Engineer: What surface of the target does this minibinder cover?

Analyst: It covers a patch of helices, loops and a short stretch of strand on a putative pre-16S rRNA nuclease from Saprospiraceae. All the structures and binding effects here are predictions, and none is measured.

Engineer: The target sequence is: MGRIMGIDFGLKRTGISVTDPEQIIVKGLDTQETSGVLNFIVTYGVQEKLDEIVVGYPFVEGAWGDRRFKEKLDKFVADLKKAFPLIPITLHDERNTSVNAREIMSRSGLKKSQREDKGLLDRTSAILILQEYLGHI

The starting binder, our first reference, is: MKDEIIKLIEKILEEFKDNEEVILNRPTIEAKLKKLKENDYDDKTLDRLIKVFEELKKELEEEQ

Predicted complex (target, then binder):
């Protein structure tokens, strides 16, 4: 069986999570600069078998519309599909994922210094996307 | 063997209880532990499960 990857796309930084090959444990990878993230993912998929990539997707347009963000995200998804034509690229509703990550971290056993780590927050958001998609939470 | 996996999981949950990966996966790990204690599994399944948790433990030890 292969791993499932979760992606929390951002204009500058992108969070990434992966499962083990039995798709039980979700771990966060080091947060990537978005400009290089496609190459990182392609390289990862050469080294580790990927069964699916799940991309967090804000299906609701806000007041700012964020046409630049959505345009970049849609291009990124298209580039993923070109790079991985044989595996599913799935869009998962991630509305308020960053808020949800903060709430979960505040209710968890994490220490204050851990909750204030920006890298942890980015990894947590990518982990939650996968955990929600897989039905773990 | 099933007893070995149970002991491994319980050790991970206790020794790494403050680790973010363990905290964020605890409900899933505890659900697996409960199912292991309550059910029978074939050897192929147990072999795959022990590898998952052995790798998790290795990664957690490398992060410390």
């Amino acid at each position: 069986m292969g791993r499932i990857m979760g992606i929390d796309f951002g204009l500058k930084r992108t969070g990434i999570s992966v499962t083990d090959p039995e798709q039980i444990i979700v771990k966060g990878l080091d947060t990537q600069e978005t400009s290089g993230v496609l190459n990182f993912i392609v390289t990862y998929g050469v080294q580790e078998k990927l069964d699916e990539i799940v991309v967090g997707y804000p299906f609701v347009e806000g007041a700012w519309g964020d046409r630049r963000f959505k345009e970049k995200l849609d291009k990124f998804v298209a580039d993923l599909k070109k790079a991985f034509p044989l595996i599913p690229i799935t869009l998962h509703d991630e509305r308020n994922t960053s808020v949800n990550a903060r709430e979960i971290m505040s209710r968890s056993g994490l220490k204050k210094s851990q909750r204030e780590d920006k890298g942890l927050l980015d990894r947590t958001s990518a982990i939650l996307i996968l955990q929600e998609y897989l039905g773990h939470i | 063997m099933k007893d070995e996996i149970i002991k491994l999981i319980e050790k991970i949950l206790e020794e790494f209880k403050d680790n973010e990966e363990v905290i964020l996966n605890r409900p899933t790990i505890e659900a697996k532990l409960k199912k292991l204690k309550e059910n029978d599994y074939d050897d192929k399944t147990l072999d795959r499960l022990i590898k998952v948790f052995e790798e998790l433990k290795k990664e957690l030890e490398e992060e410390q």

Each round mutates the reference, meaning the best design so far. What does T28W do?

Analyst: Predicted binding is reduced. Thr28, in binder helix 2, rests against target Ile24 and His136. Tryptophan keeps both and adds a hydrogen bond to His136, but binder Ile23 loses target Gly109. The bulky ring may shift the helix.

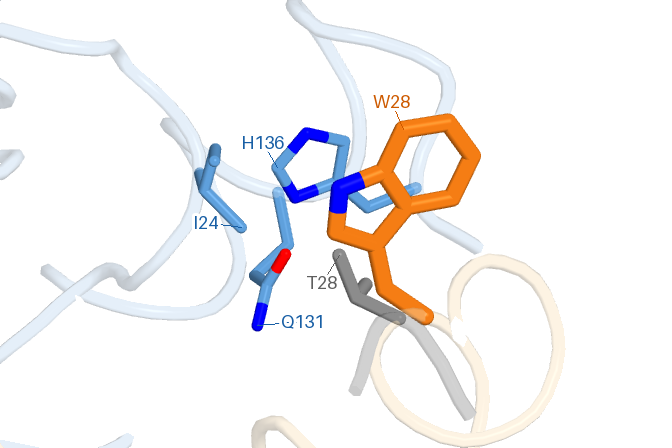
T28W near target Ile24, Gln131 and His136, with the old side chain gray, the new one orange and target residues blue. The close-ups each come from a single predicted structure, whose polar contacts are dashed; some don't hold up in repeat predictions, and the text doesn't count them.

Engineer: What about E59K, in helix 3?

Analyst: It is computed to be unfavorable. Binder Glu59 forms a salt bridge with target Lys27, and lysine replaces that attraction with a nearby like charge, probably a repulsive one. Binder Asp18 also loses its backbone hydrogen bond to target Gln114, and binder Ile23 its contact with target Gly109.

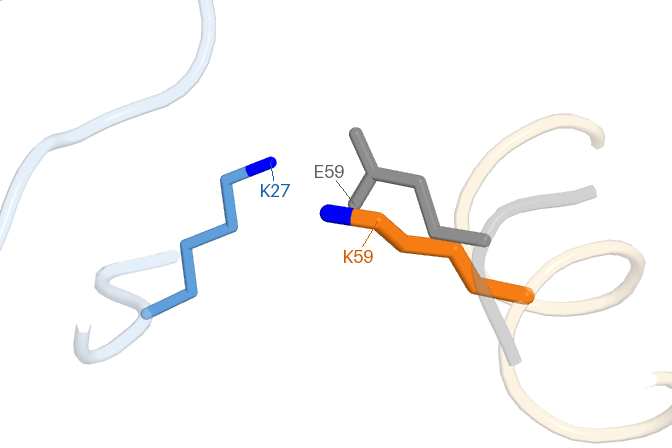
E59K beside target Lys27.

Engineer: And F53I, in the same helix?

Analyst: Predicted binding is greatly reduced. Binder Phe53 only grazes target Ile25, yet the variant cannot be placed reliably on the target. That slight contact does not explain the loss; perhaps the ring supports the binder's own fold.

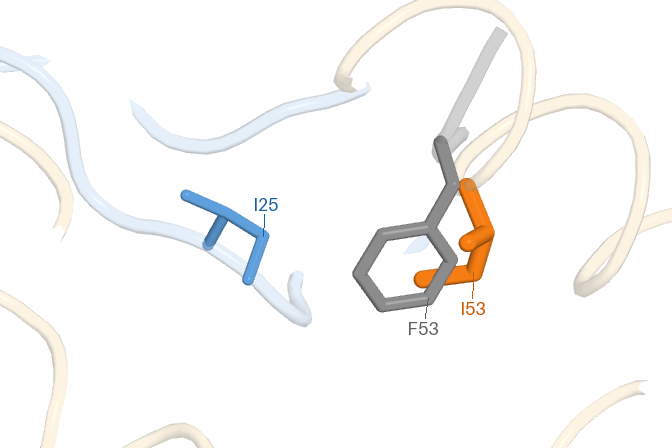
F53I beside target Ile25.

Engineer: How do V52I and E59K fare together?

Analyst: The calculation strongly disfavors them. At binder position 52 in helix 3, isoleucine meets target Asp20 and Glu22 as valine does. Binder Lys59 gives up the salt bridge and only brushes target Lys27 and Gly28. Elsewhere, binder Leu24 gains target Ile104, while binder Ile23 loses target Gly109. The drop exceeds that for E59K alone, suggesting that V52I adds a cost.

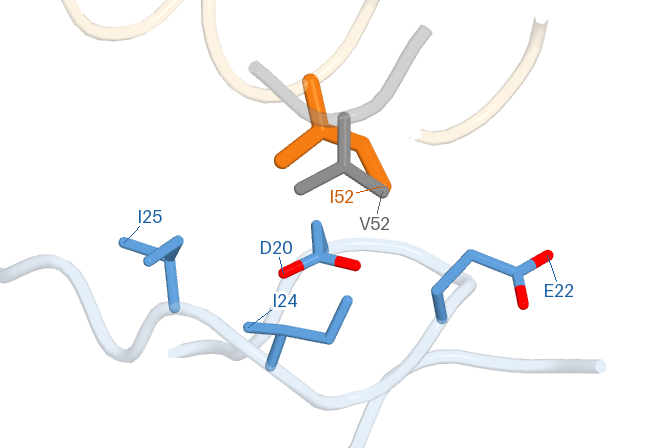
V52I among target Asp20, Glu22, Ile24 and Ile25.

Engineer: What happens with I23L?

Analyst: Predicted binding is essentially unchanged. Ile23, in binder helix 2, lies along the target loop of Ser108, Gly109 and Leu110. Leucine keeps all but Gly109, so a similar hydrophobic side chain seems to serve.

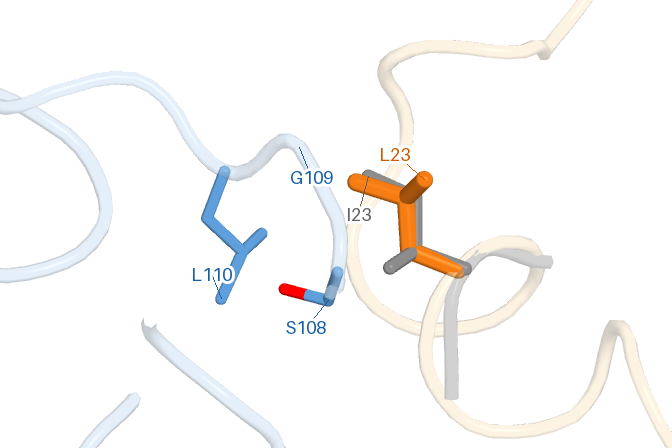
I23L beside target Ser108, Gly109 and Leu110.

Engineer: And I29V, further along helix 2?

Analyst: It is computed to be about neutral, so the starting design remains the reference. Binder Ile29 sits against target Ile25. Valine, one carbon smaller, scarcely reaches it, but this small trim appears tolerable.

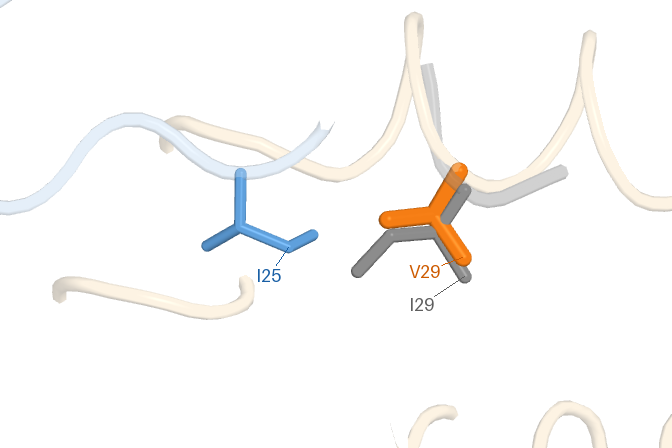
I29V beside target Ile25.

Engineer: What comes of pairing D18H with E21I?

Analyst: Predicted binding is improved, and this becomes the reference. In the binder's loop, Asp18 has a backbone hydrogen bond to target Gln114, whereas His18 just skims target Leu110. In binder helix 2, Glu21 leans on target Lys27, whereas Ile21 lightly touches target Ile25 and Val26. These sparser contacts do not explain the gain, and neither mutation can be credited alone.

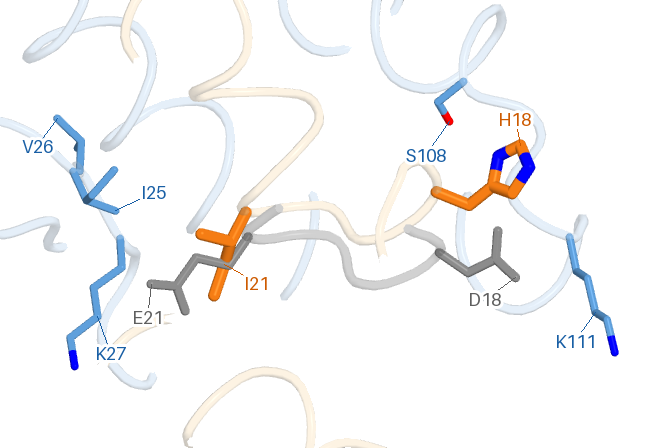
D18H and E21I with target Ile25, Val26, Lys27, Ser108 and Lys111.

Engineer: With that pair carried forward, what does E30K do?

Analyst: The calculation shows little change, and the reference stays. Neither glutamate nor lysine at this helix 2 position keeps a lasting contact with the target, which may be why reversing the charge matters so little.

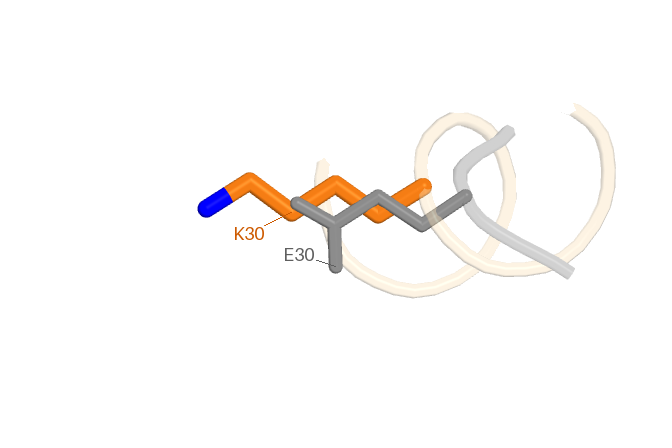
E30K, with no target residue near enough to draw.

Engineer: How about I29G?

Analyst: It is predicted to diminish binding sharply. Binder Ile29 contacts target Ile25, while the glycine variant has no dependable bound arrangement. Glycine removes the side chain and tends to destabilize helices. Since valine is tolerated, the position probably needs some hydrophobic bulk, helix support, or both.

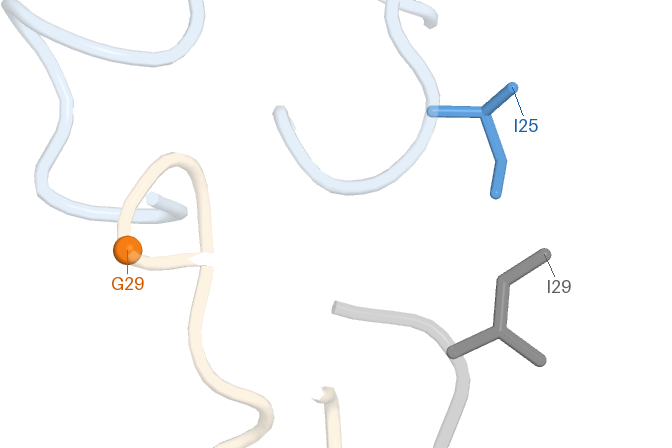
I29G laid onto the earlier design's pose, beside target Ile25.

Engineer: And N25V together with R48K?

Analyst: The pair is computed to be highly unfavorable. Asn25, in binder helix 2, nestles against target Ile25 and Val26 and hydrogen bonds to the target's Val26 backbone and Gln131. Arg48, in binder helix 3, forms a salt bridge with target Glu22. The variant's placement is uncertain. Valine's side chain cannot form hydrogen bonds, and lysine keeps the charge with less reach, but this round cannot separate their effects.

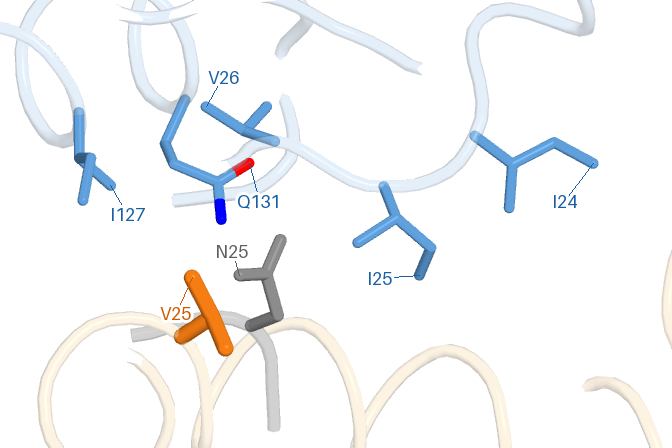
N25V among target Ile24, Ile25, Val26, Ile127 and Gln131.

Engineer: What does N25D do on its own?

Analyst: Predicted binding is greatly reduced. Binder Asp25 retains asparagine's contacts, including the hydrogen bonds to target Val26 and Gln131, so these do not account for the result. Aspartate has nearly the same shape, but it is charged and lacks the amide's hydrogen bond donor. Enclosing that charge beside hydrophobic residues may be costly.

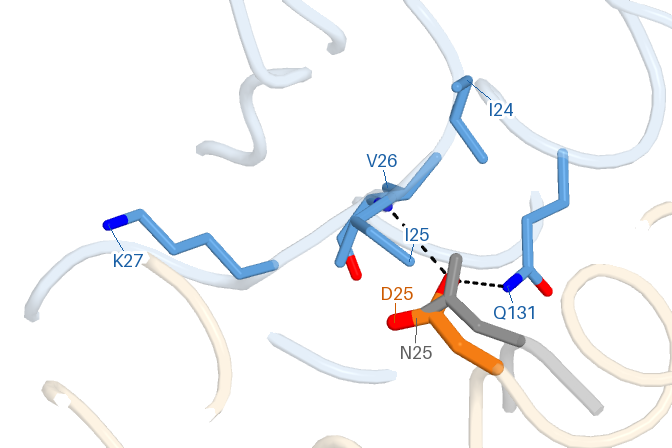
N25D among target Ile24, Ile25, Val26, Lys27 and Gln131.

Engineer: And N25H?

Analyst: It is strongly disfavored by the calculation. Histidine still meets target Ile25 and Val26 and bonds to the Val26 backbone, but loses the bond to target Gln131. The reference's hydrogen bond from binder Thr28 to target His136 also disappears. The site seems to suit a small, neutral amide.

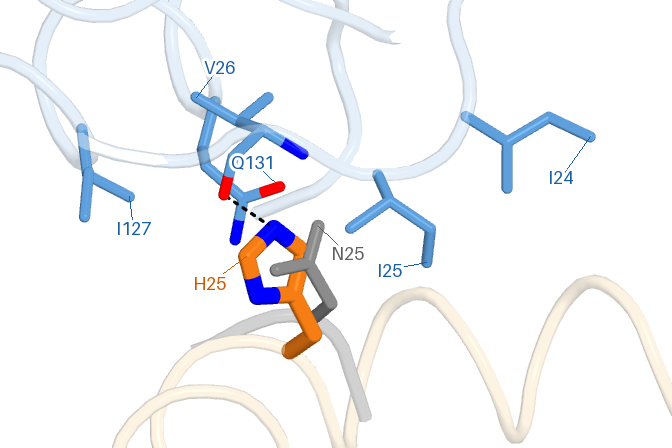
N25H among target Ile24, Ile25, Val26, Ile127 and Gln131.

Engineer: How does V52I fare alone?

Analyst: It is predicted to diminish binding, in keeping with the earlier paired round. Both side chains contact target Asp20 and Glu22, so the contacts offer no explanation. The extra carbon may fit poorly against this acidic loop.

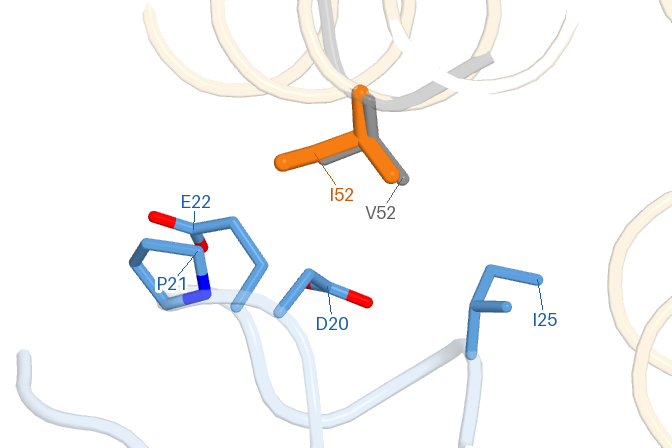
V52I near target Asp20, Pro21, Glu22 and Ile25.

Engineer: What about L24F, in helix 2?

Analyst: It is predicted to boost binding and joins the reference. Binder Leu24 contacts target Thr124 and Ile127, with a backbone hydrogen bond to target Gln131. Phenylalanine preserves all this and also reaches target Ile104 and Leu120. The larger ring probably fills this mostly hydrophobic, helical surface more completely.

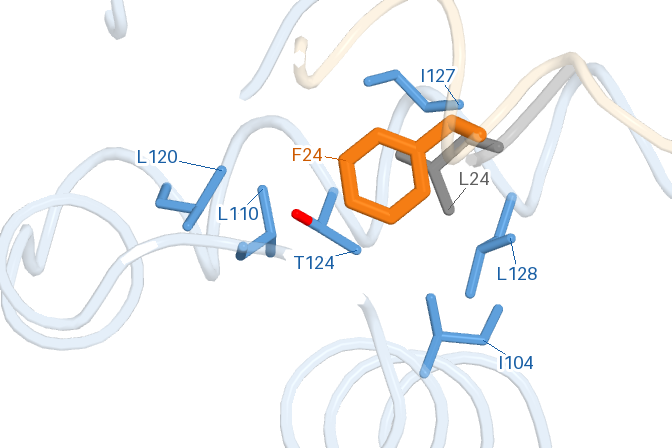
L24F among target Ile104, Leu110, Leu120, Thr124, Ile127 and Leu128.

Engineer: And T28I?

Analyst: The calculation favors it, and it is carried forward. Binder Thr28 touches and hydrogen bonds to target His136. Isoleucine keeps the contact without the bond, and binder Pro27 now meets target Ile137. Tryptophan forms a bond here yet is disfavored, so a compact nonpolar fit seems to matter more than hydrogen bonding.

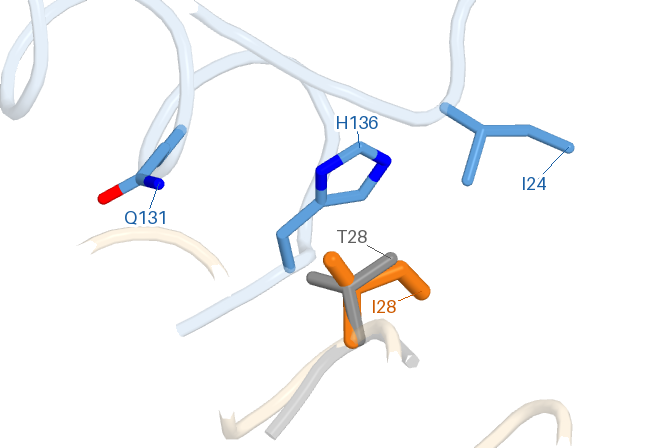
T28I near target Ile24, Gln131 and His136.

Engineer: What does E15D do, in helix 1?

Analyst: Predicted binding is about the same, and the mutation is not kept. Neither residue engages the target steadily, and shortening the side chain preserves its charge.

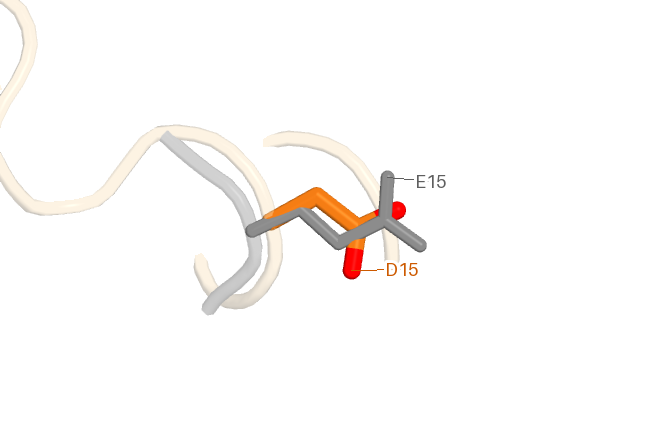
E15D, with no target residue near enough to draw.

Engineer: And N19Y, in the loop after that helix?

Analyst: It is computed to be roughly neutral, leaving the reference as it is. Binder Asn19 has no persistent target contact, and tyrosine merely brushes target Gln114. Binder Ile21 gains contact with target Ile25 while binder Ile23 loses target Ser108, changes that may offset each other.

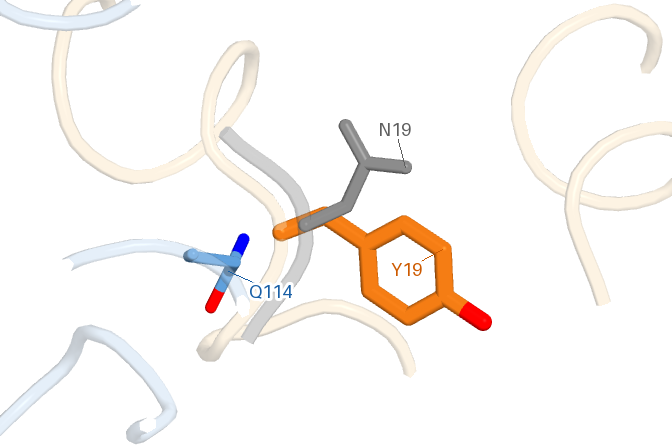
N19Y beside target Gln114.

Engineer: Which design comes out best overall?

Analyst: The one carrying D18H, E21I, L24F and T28I. Its predicted binding is greatly improved over the start, and its interface is modelled with confidence. Its sequence is: MKDEIIKLIEKILEEFKHNEIVIFNRPIIEAKLKKLKENDYDDKTLDRLIKVFEELKKELEEEQ

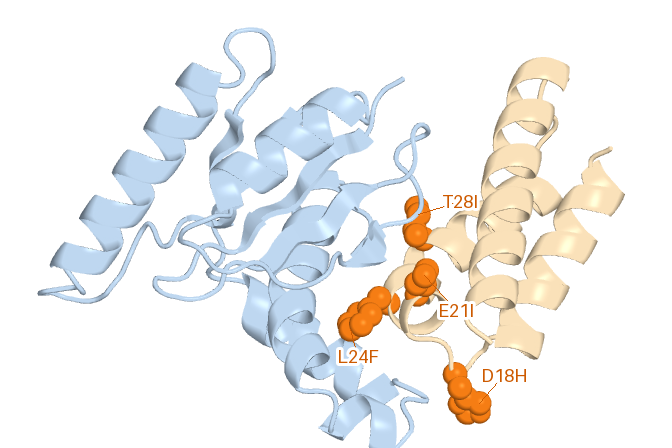
The whole final complex, with the target pale blue, the binder pale orange and side chains that differ from the start as orange spheres.

Engineer: So what does this target want from a binder?

Analyst: The predictions favor a largely hydrophobic face on helix 2 around a precise polar anchor, binder Asn25, whose neutral amide bonds to the target's Val26 backbone and Gln131. They favor an aromatic ring at binder position 24 against target Ile104, Leu120, Thr124 and Ile127. Medium-sized aliphatic side chains suit binder positions 23, 28 and 29, facing target Leu110, His136 and Ile25 respectively. Binder His18 and Ile21 are favored as a pair; in the final model, the histidine meets target Gly109, Lys111 and Gln114, and the isoleucine meets target Lys27.

On helix 3, the predictions favor keeping Val52, Phe53 and an acidic residue at 59 opposite target Lys27. Binder Glu20 likewise forms a salt bridge with target Arg123, though no round tests it. The calculations argue against aspartate or histidine at binder position 25, tryptophan at 28, glycine at 29, isoleucine at 52 or 53, and a positive charge at 59.